An antibody Fv against a soybean histone-fold protein

A lysine, its charged tip exposed beside a run of hydrophobic helical residues, marks this site on the CBF/NF-Y/archaeal histone domain-containing protein, a transcription factor from Glycine subgenus Soja. All structures and outcomes here were computed, and none came from an assay.

Target: MLPQEQDRFLPIVNVSHIMKKVMPANAKILKYFINFITGEASNKCQREKRKTINGDDLLWVMTTLGFEDYVEPLKGYL

Starting Fv: VH: QVQLQESGPGLVEPSGTLSLTCAVSGGSINLFTYLTWVRQTPGTGLEWIGEIFNEEKIDYNPSLKSRVTISVDKSKNQFSLKLSSVIAADTAAYYCARLDLRSHFKQYWGQGTLVTVSS VL: DIQMTQSPSSLSASVGDRVSITCRASQNIDDYLNWYQQKPGKAPKLLINAASNLRSGVPSRVSGSGSGTDFTLTISSLQSEDFATYYCQQVYSDSYTFGQGTKVEIK

Predicted complex (target, then binder):
Amino acid sequence: MLPQEQDRFLPIVNVSHIMKKVMPANAKILKYFINFITGEASNKCQREKRKTINGDDLLWVMTTLGFEDYVEPLKGYL
Amino acid sequence: QVQLQESGPGLVEPSGTLSLTCAVSGGSINLFTYLTWVRQTPGTGLEWIGEIFNEEKIDYNPSLKSRVTISVDKSKNQFSLKLSSVIAADTAAYYCARLDLRSHFKQYWGQGTLVTVSS
Amino acid sequence: DIQMTQSPSSLSASVGDRVSITCRASQNIDDYLNWYQQKPGKAPKLLINAASNLRSGVPSRVSGSGSGTDFTLTISSLQSEDFATYYCQQVYSDSYTFGQGTKVEIK
């Protein structure tokens, strides 16, 4: 395998921190939403045969699920 | 525009069941829709009754939990409230509400419906 | 349950006045605090979420501050459309609770 591109690690703690900054929500709503988004990003990552989610996975999931208005603000933290 | 409309009997006999339906128009009930019931009396103010999120995660006000059921009918784009064993203190204006996660957490409220518990 | 106590219960004010309403939580709720306005015969209207986040369409004379247990809603220059009842609500726990309300009346 010649040149490799390395996926950036995006641990679940960082996802929670980033999402709280861009989405004003109730504590319970944030928890459930973050778990859902993280699960979808993980599914995408597994289909692409990668071990850890990255910022592009999160942006893709947000766009695909119809959260386009949050994509540009979210990029500021990734 | 998303709109919510409460419907149901305005008068309920003591020990009976209060049953309300909230019809949602202008938007589907989906995985990112947070649905709530709230009631209000002049004496007790606003009281959260309970909510359902992701069609399956239900939380109830502990003071009402033994008597309350919230359910969703996606095929009719409606959600419902049942409160059993009603007493005079359950007389209130009942509101349904919706929170849209995809629309910057925009809230929508019904106009409210008065339910009176009387013999 | 987390108790929310508003002060004052009512106030009288004139157009142009600065008014402040306080809300105290019985325990720490971080910034998970909403403010609502309600006019007679109408549903509550969300003004502020997350203690200080002003909702779209709410005039800039309305502001919120605080974290932890002590929160304040301020209207810097009261207008005729601001005469209403205001409620705080905590959304920190799984069982949301409202303050008892503050009625703002014309003097």

H: and L: mark the antibody's heavy and light chains, each numbered sequentially; unprefixed residues are the target's. Each variant was built on and compared with the reference, the best design up to that point.

Variant 1. H:p.Leu101Ser and H:p.Arg102Ser replaced CDR-H3 residues that lay against Ile29, Phe33 and Phe67 and bonded to Leu65's backbone, respectively; L:p.Asn53Lys altered one that brushed Pro24. The ranking was essentially unchanged, and the reference stayed. H:Ser101's backbone bonded to Tyr70, H:Ser102 met Phe67, L:Lys53 reached Pro24 and H:Leu99 found Ile29, perhaps offsetting the losses.

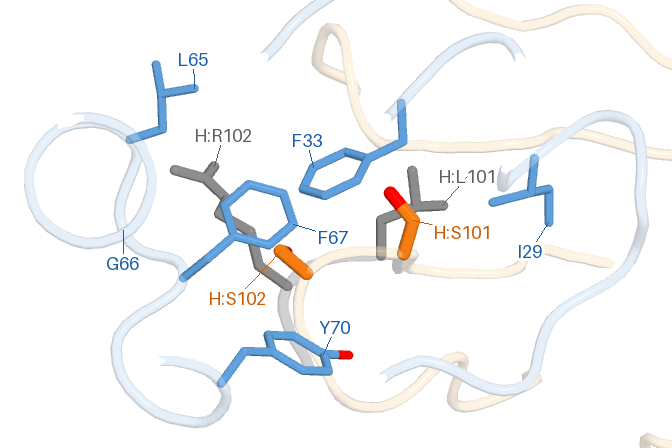
H:p.Leu101Ser and H:p.Arg102Ser near Ile29, Phe33 and Phe67, with old side chains gray, new ones orange and target residues blue. Throughout, dashed lines are the polar contacts of just the one model drawn; the discussion ignores those that don't recur across predictions.

Variant 2. H:p.Glu51Asn removed a salt-bridge partner of Lys28, L:p.Tyr32Val a ring covering Ala25–Ala27, and L:p.Asn49Ile a framework residue grazing Pro24 and Ala25. Predicted affinity fell. H:Asn51 held nothing steadily and L:Val32 kept only Asn26. L:Ile49's new contact with Pro24 apparently could not compensate.

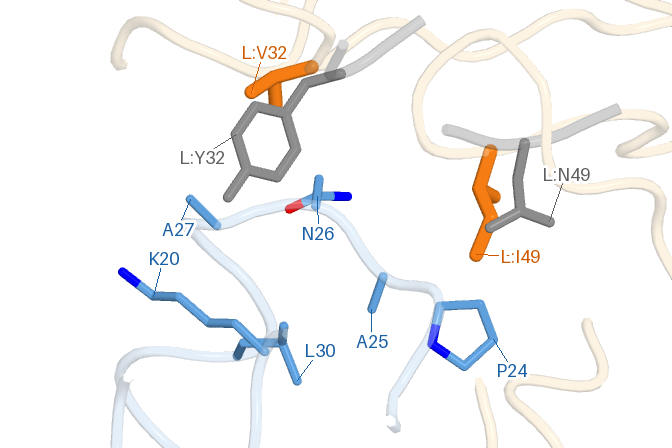
L:p.Tyr32Val and L:p.Asn49Ile beside Pro24, Ala25, Asn26 and Ala27.

Variant 3. H:p.Asp59Ser took away another Lys28 salt bridge, while L:p.Val91Tyr and L:p.Tyr96Trp enlarged CDR-L3 residues touching Asn26–Lys28. This ranked far worse. The model could not place the antibody reliably, so crowding and lost charge pairing remained guesses.

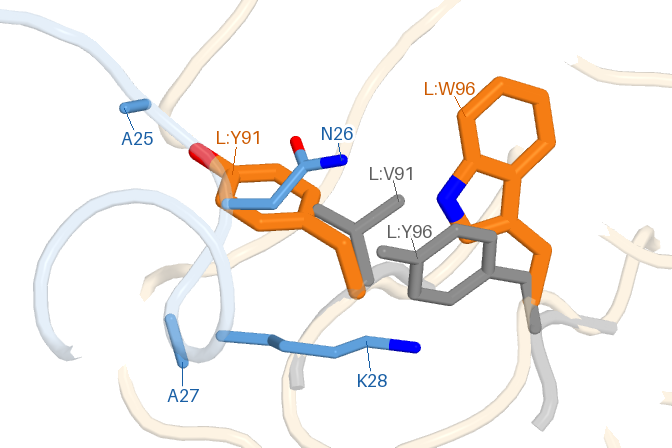
L:p.Val91Tyr and L:p.Tyr96Trp near Asn26–Lys28, with the variant laid onto the reference's pose.

Variant 4. H:p.Phe32Leu shrank a CDR-H1 residue nestled among Phe33, Phe36, Leu65 and Phe67. H:p.His104Arg replaced a neighbor of Asp69 and Tyr70, and H:p.Glu55Asp a residue without steady contact. Predicted affinity rose, making this the reference. In a shifted pose, H:Arg104 formed a salt bridge with Asp69 and H:Leu31's backbone bonded to Tyr32. These may have outweighed H:Leu32 keeping only Phe36 and H:Glu51 releasing Lys28.

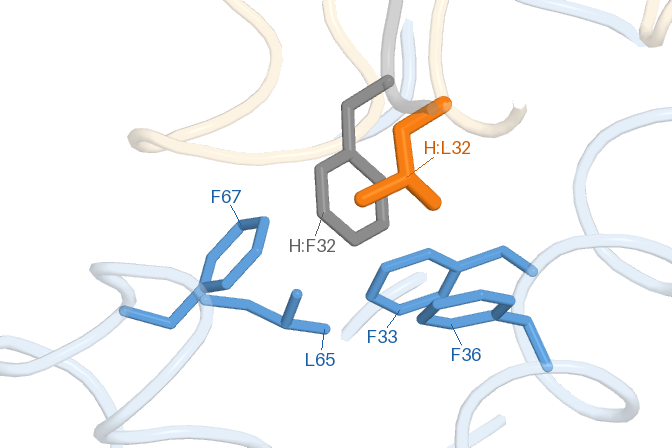
H:p.Phe32Leu among Phe33, Phe36, Leu65 and Phe67.

Variant 5. H:p.Leu31Met, H:p.Ser103Thr and H:p.Arg104Ala changed residues that bonded through their backbones to Tyr32 and Leu65 and paired with Asp69, respectively. By the model, binding became much less likely. All those links vanished, a plausible cause, and H:Ala104, which has no charge to offer Asp69, rested on Tyr70.

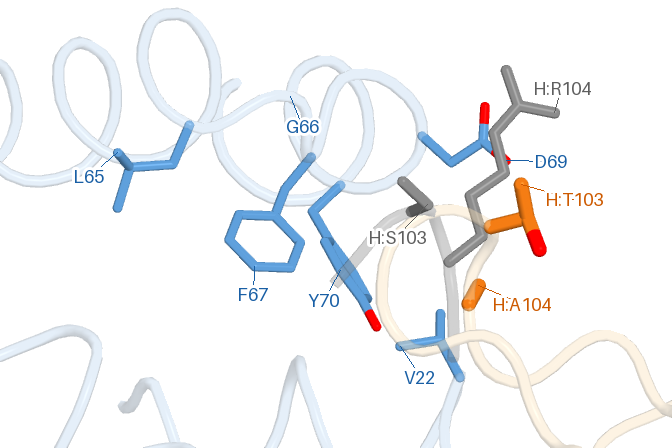
H:p.Arg104Ala and H:p.Ser103Thr near Leu65, Asp69 and Tyr70.

Variant 6. H:p.Asp59Thr neutralized a Lys28 partner, L:p.Asn49Pro replaced an amide bonded to the backbones of Lys21 and Met23, and L:p.Tyr92Trp enlarged a ring skimming Asn26. The variant ranked far worse. The pose moved, H:Thr59 offered Lys28 only a hydrogen bond, and L:Pro49 lost contact, probably in part because proline cannot donate hydrogen bonds.

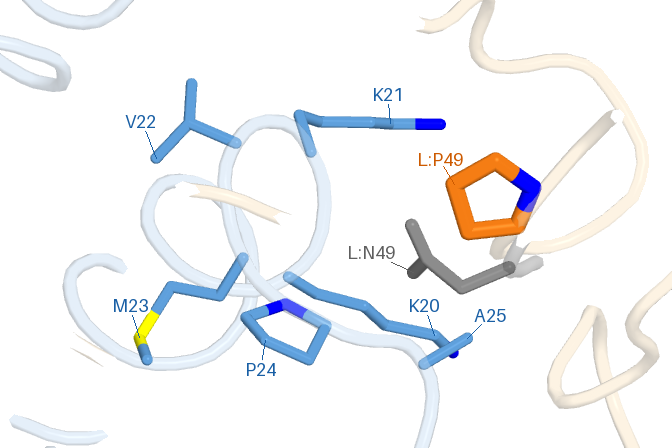
L:p.Asn49Pro beside the stretch from Lys20 to Ala25.

Variant 7. H:p.Leu32Asp put a charge where leucine met Phe36. L:p.Arg55Gln and L:p.Tyr96Asn shortened residues bonded to the backbones of Val22 and Asn26. Predicted affinity dropped steeply. Both bonds disappeared as the pose shifted, and H:Asp32 lay against Phe67, a probably costly setting for a carboxylate.

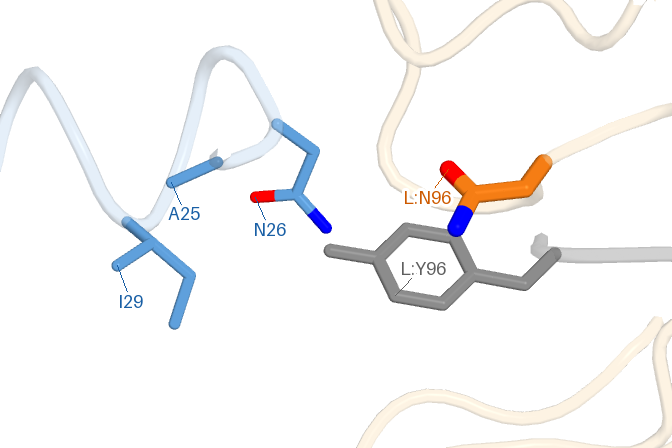
L:p.Tyr96Asn near Ala25, Asn26 and Ile29.

Variant 8. H:p.Phe53Lys removed a ring from Ile29 and Tyr32, and H:p.Phe105Val one from Met19, Val22–Pro24, Phe33 and Phe67. L:p.Asp94Lys reversed the charge of an Asn26 partner. The result ranked far below the reference. None of the new residues held the target in the altered pose, suggesting that too much hydrophobic surface had gone.

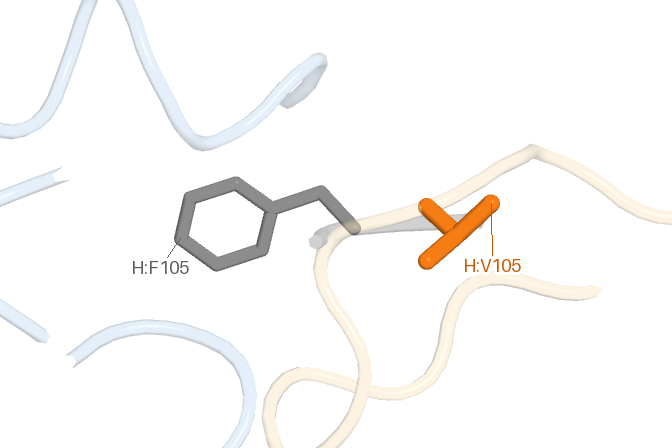
H:p.Phe105Val, with the old binder laid onto the new pose and no target residue close enough to draw.

Variant 9. H:p.Ser103Thr and L:p.Asn53Val altered residues bonded to the backbones of Leu65 and Lys21; L:p.Tyr92Arg replaced the ring skimming Asn26. The model judged binding much less likely. The pose shifted and the newcomers made only glancing contacts. Valine's lack of a polar group may have mattered, as may threonine's branch, which again accompanied loss of the Leu65 bond.

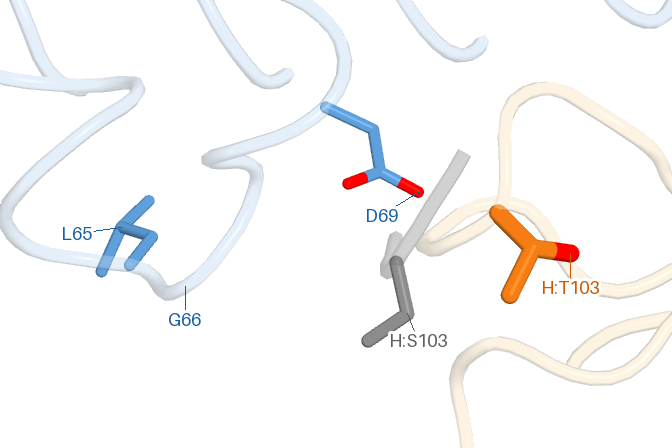
H:p.Ser103Thr near Leu65, Gly66 and Asp69.

Variant 10. H:p.Asn54Arg lengthened a residue touching Tyr32. L:p.Tyr32Phe and L:p.Tyr96Phe stripped hydroxyls from rings that, respectively, lay against Lys20 and Asn26 and bonded to Asn26's backbone. Predicted affinity fell sharply. L:Phe32 spread onto Ala27 and Leu30, but L:Phe96 lost the bond and H:Arg54 only brushed Tyr32. Wider packing seemingly could not cover these losses.

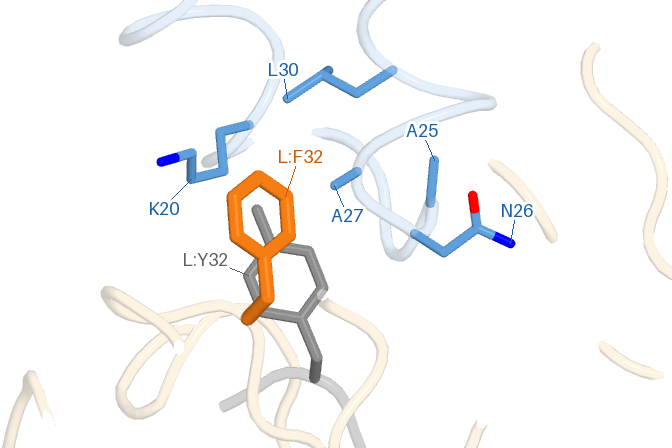
L:p.Tyr32Phe near Lys20, Asn26, Ala27 and Leu30.

Variant 11. H:p.Leu99Asp introduced an acid where leucine touched Pro24, while L:p.Tyr92Trp and L:p.Ser93Asp changed residues that skimmed and bonded to Asn26, respectively. It ranked much worse. H:Asp99 scarcely reached Pro24, whose nonpolar ring likely suits a charge poorly, and L:Asp93 lost the Asn26 bond.

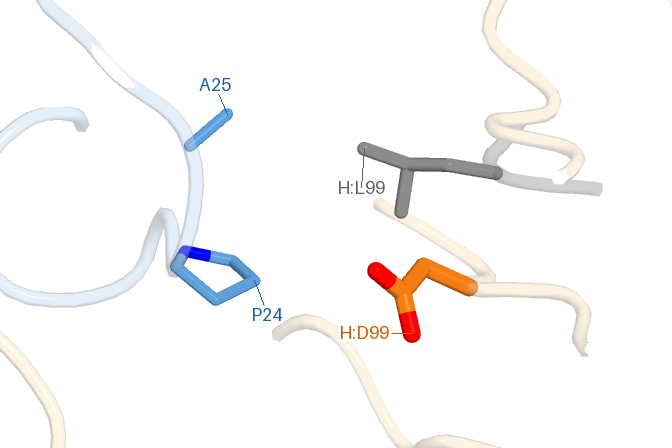
H:p.Leu99Asp beside Pro24 and Ala25.

Variant 12. L:p.Asp31Ser removed a salt bridge to Lys20, L:p.Tyr32His changed the ring against Lys20 and Asn26, and L:p.Ser93Thr branched an Asn26 partner. Binding was far less likely, by the model. The pose moved, L:Ser31 and L:Thr93 lost contact, and L:His32 kept to Asn26 and Ala27. Abandoning Lys20 probably contributed.

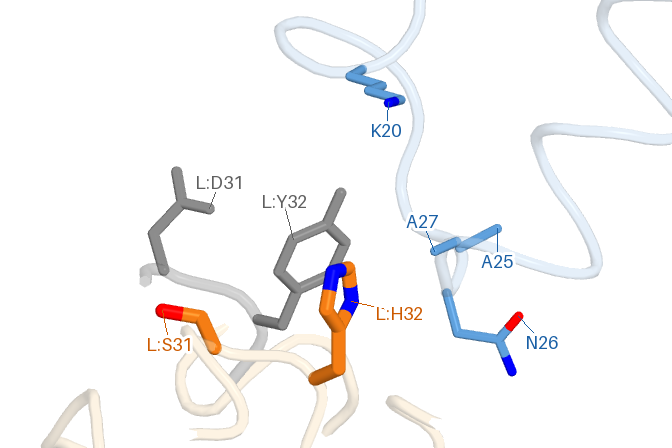
L:p.Tyr32His and L:p.Asp31Ser near Lys20, Asn26 and Ala27.

Variant 13. H:p.Asp59Trp and H:p.Arg104His replaced the salt-bridge partners of Lys28 and Asp69, and L:p.Asp94Ser a residue bonded to Asn26. The ranking fell a long way. No dependable pose emerged to explain it, though the starting design had accommodated H:His104, casting more suspicion on the other swaps.

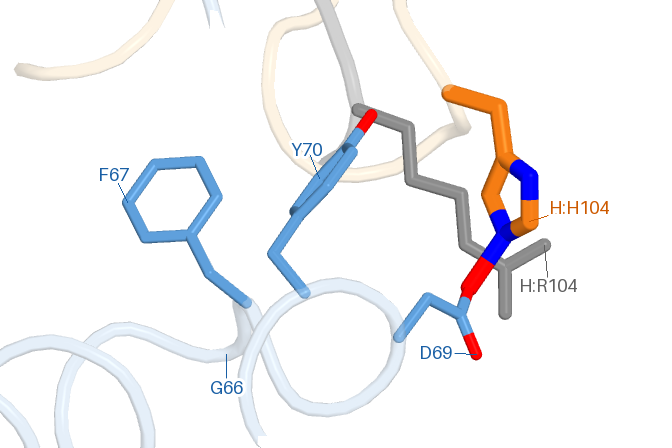
H:p.Arg104His near Phe67, Asp69 and Tyr70.

Variant 14. H:p.Tyr34Trp enlarged a ring on Ile29, H:p.Phe105Tyr added a hydroxyl within the hydrophobic patch around Met23, and L:p.Tyr96Gln replaced a ring bonded to Asn26. Predicted affinity declined greatly. In a changed pose, H:Trp34 added Lys28, but H:Tyr105 left Met23 for Pro24, Ala25 and Ile29, and L:Gln96 merely grazed Asn26. The patch may have disfavored a polar tip.

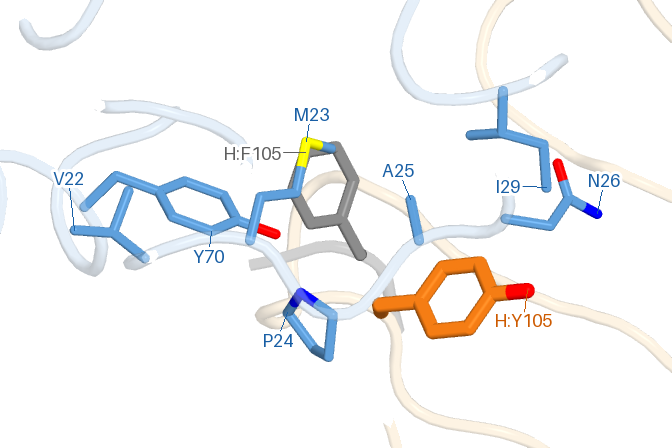
H:p.Phe105Tyr near Met23, Pro24, Ala25 and Ile29.

Variant 15. H:p.Leu32Phe restored the original ring where leucine touched Phe36, H:p.Tyr34Phe removed a hydroxyl near Ile29, and H:p.Phe105Leu trimmed the residue in the Met23 patch. This ranked better and became the reference. The pose shifted: H:Phe32 regained Phe33, Leu65 and Phe67, H:Phe34 added Tyr32, H:Leu105 covered Met23–Ala25, and H:Glu51 rejoined Lys28. Fuller packing around H:Phe32 plausibly helped, though no swap was isolated. H:Ser103's Leu65 bond proved dispensable here.

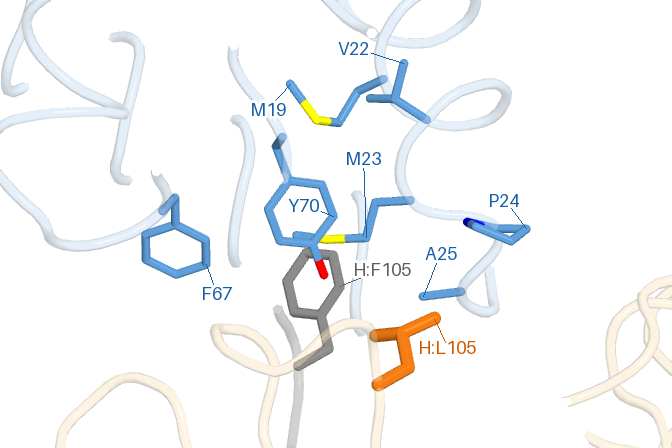
H:p.Phe105Leu near Met23, Pro24 and Ala25.

Variant 16. H:p.Arg104Leu replaced a residue now hydrogen-bonded to Asp69's backbone and Tyr70, H:p.Leu105Ile reshaped the one covering Met23–Ala25, and L:p.Asp94Asn neutralized one grazing Lys28. The variant ranked far worse. H:Leu104 kept Tyr70 but lost the Asp69 bond, H:Ile105 left Pro24 and Ala25, and L:Tyr96 stopped bonding to Lys28. L:Asn94's closer contact with Lys28 apparently did not compensate.

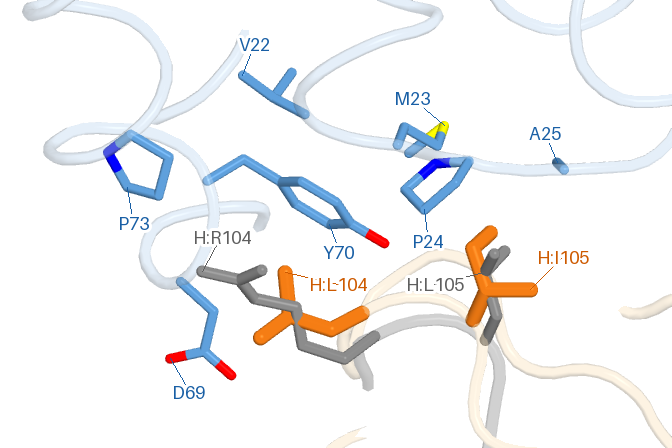
H:p.Leu105Ile and H:p.Arg104Leu near Met23, Asp69 and Tyr70.

Variant 15 was the best overall, ranking far above the start with a confidently predicted interface. Its net swaps were H:p.Tyr34Phe, H:p.Glu55Asp, H:p.His104Arg and H:p.Phe105Leu.

Final Fv: VH: QVQLQESGPGLVEPSGTLSLTCAVSGGSINLFTFLTWVRQTPGTGLEWIGEIFNDEKIDYNPSLKSRVTISVDKSKNQFSLKLSSVIAADTAAYYCARLDLRSRLKQYWGQGTLVTVSS VL: DIQMTQSPSSLSASVGDRVSITCRASQNIDDYLNWYQQKPGKAPKLLINAASNLRSGVPSRVSGSGSGTDFTLTISSLQSEDFATYYCQQVYSDSYTFGQGTKVEIK

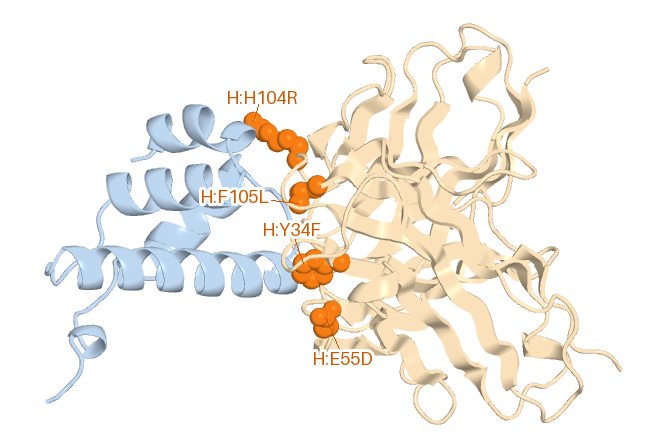
The final complex, with the target pale blue, the binder pale orange and side chains differing from the start as orange spheres.

Because swaps always came in groups, preferences at single positions remained inferences. The predictions favored hydrophobic cover for the helical face: phenylalanine at H:32 against Phe33, Phe36, Leu65 and Phe67, rings at H:34 and H:53 around Ile29, Tyr32 and Lys28, and leucine at H:105 over Met23–Ala25. Around that core they favored acids facing the lysines, H:Asp59 and H:Glu51 at Lys28 and L:Asp31 at Lys20, with H:Arg104 beside Asp69. L:Tyr32 and L:Tyr96 supplied rings and hydrogen-bonding groups around Asn26, and both improvements kept H:Leu31's backbone bond to Tyr32.

The predictions disfavored variants that replaced H:Asp59 or either light-chain tyrosine, put acids at H:32 or H:99, placed valine, isoleucine or tyrosine at H:105, or removed the amide of L:Asn49 from beside the target's backbone.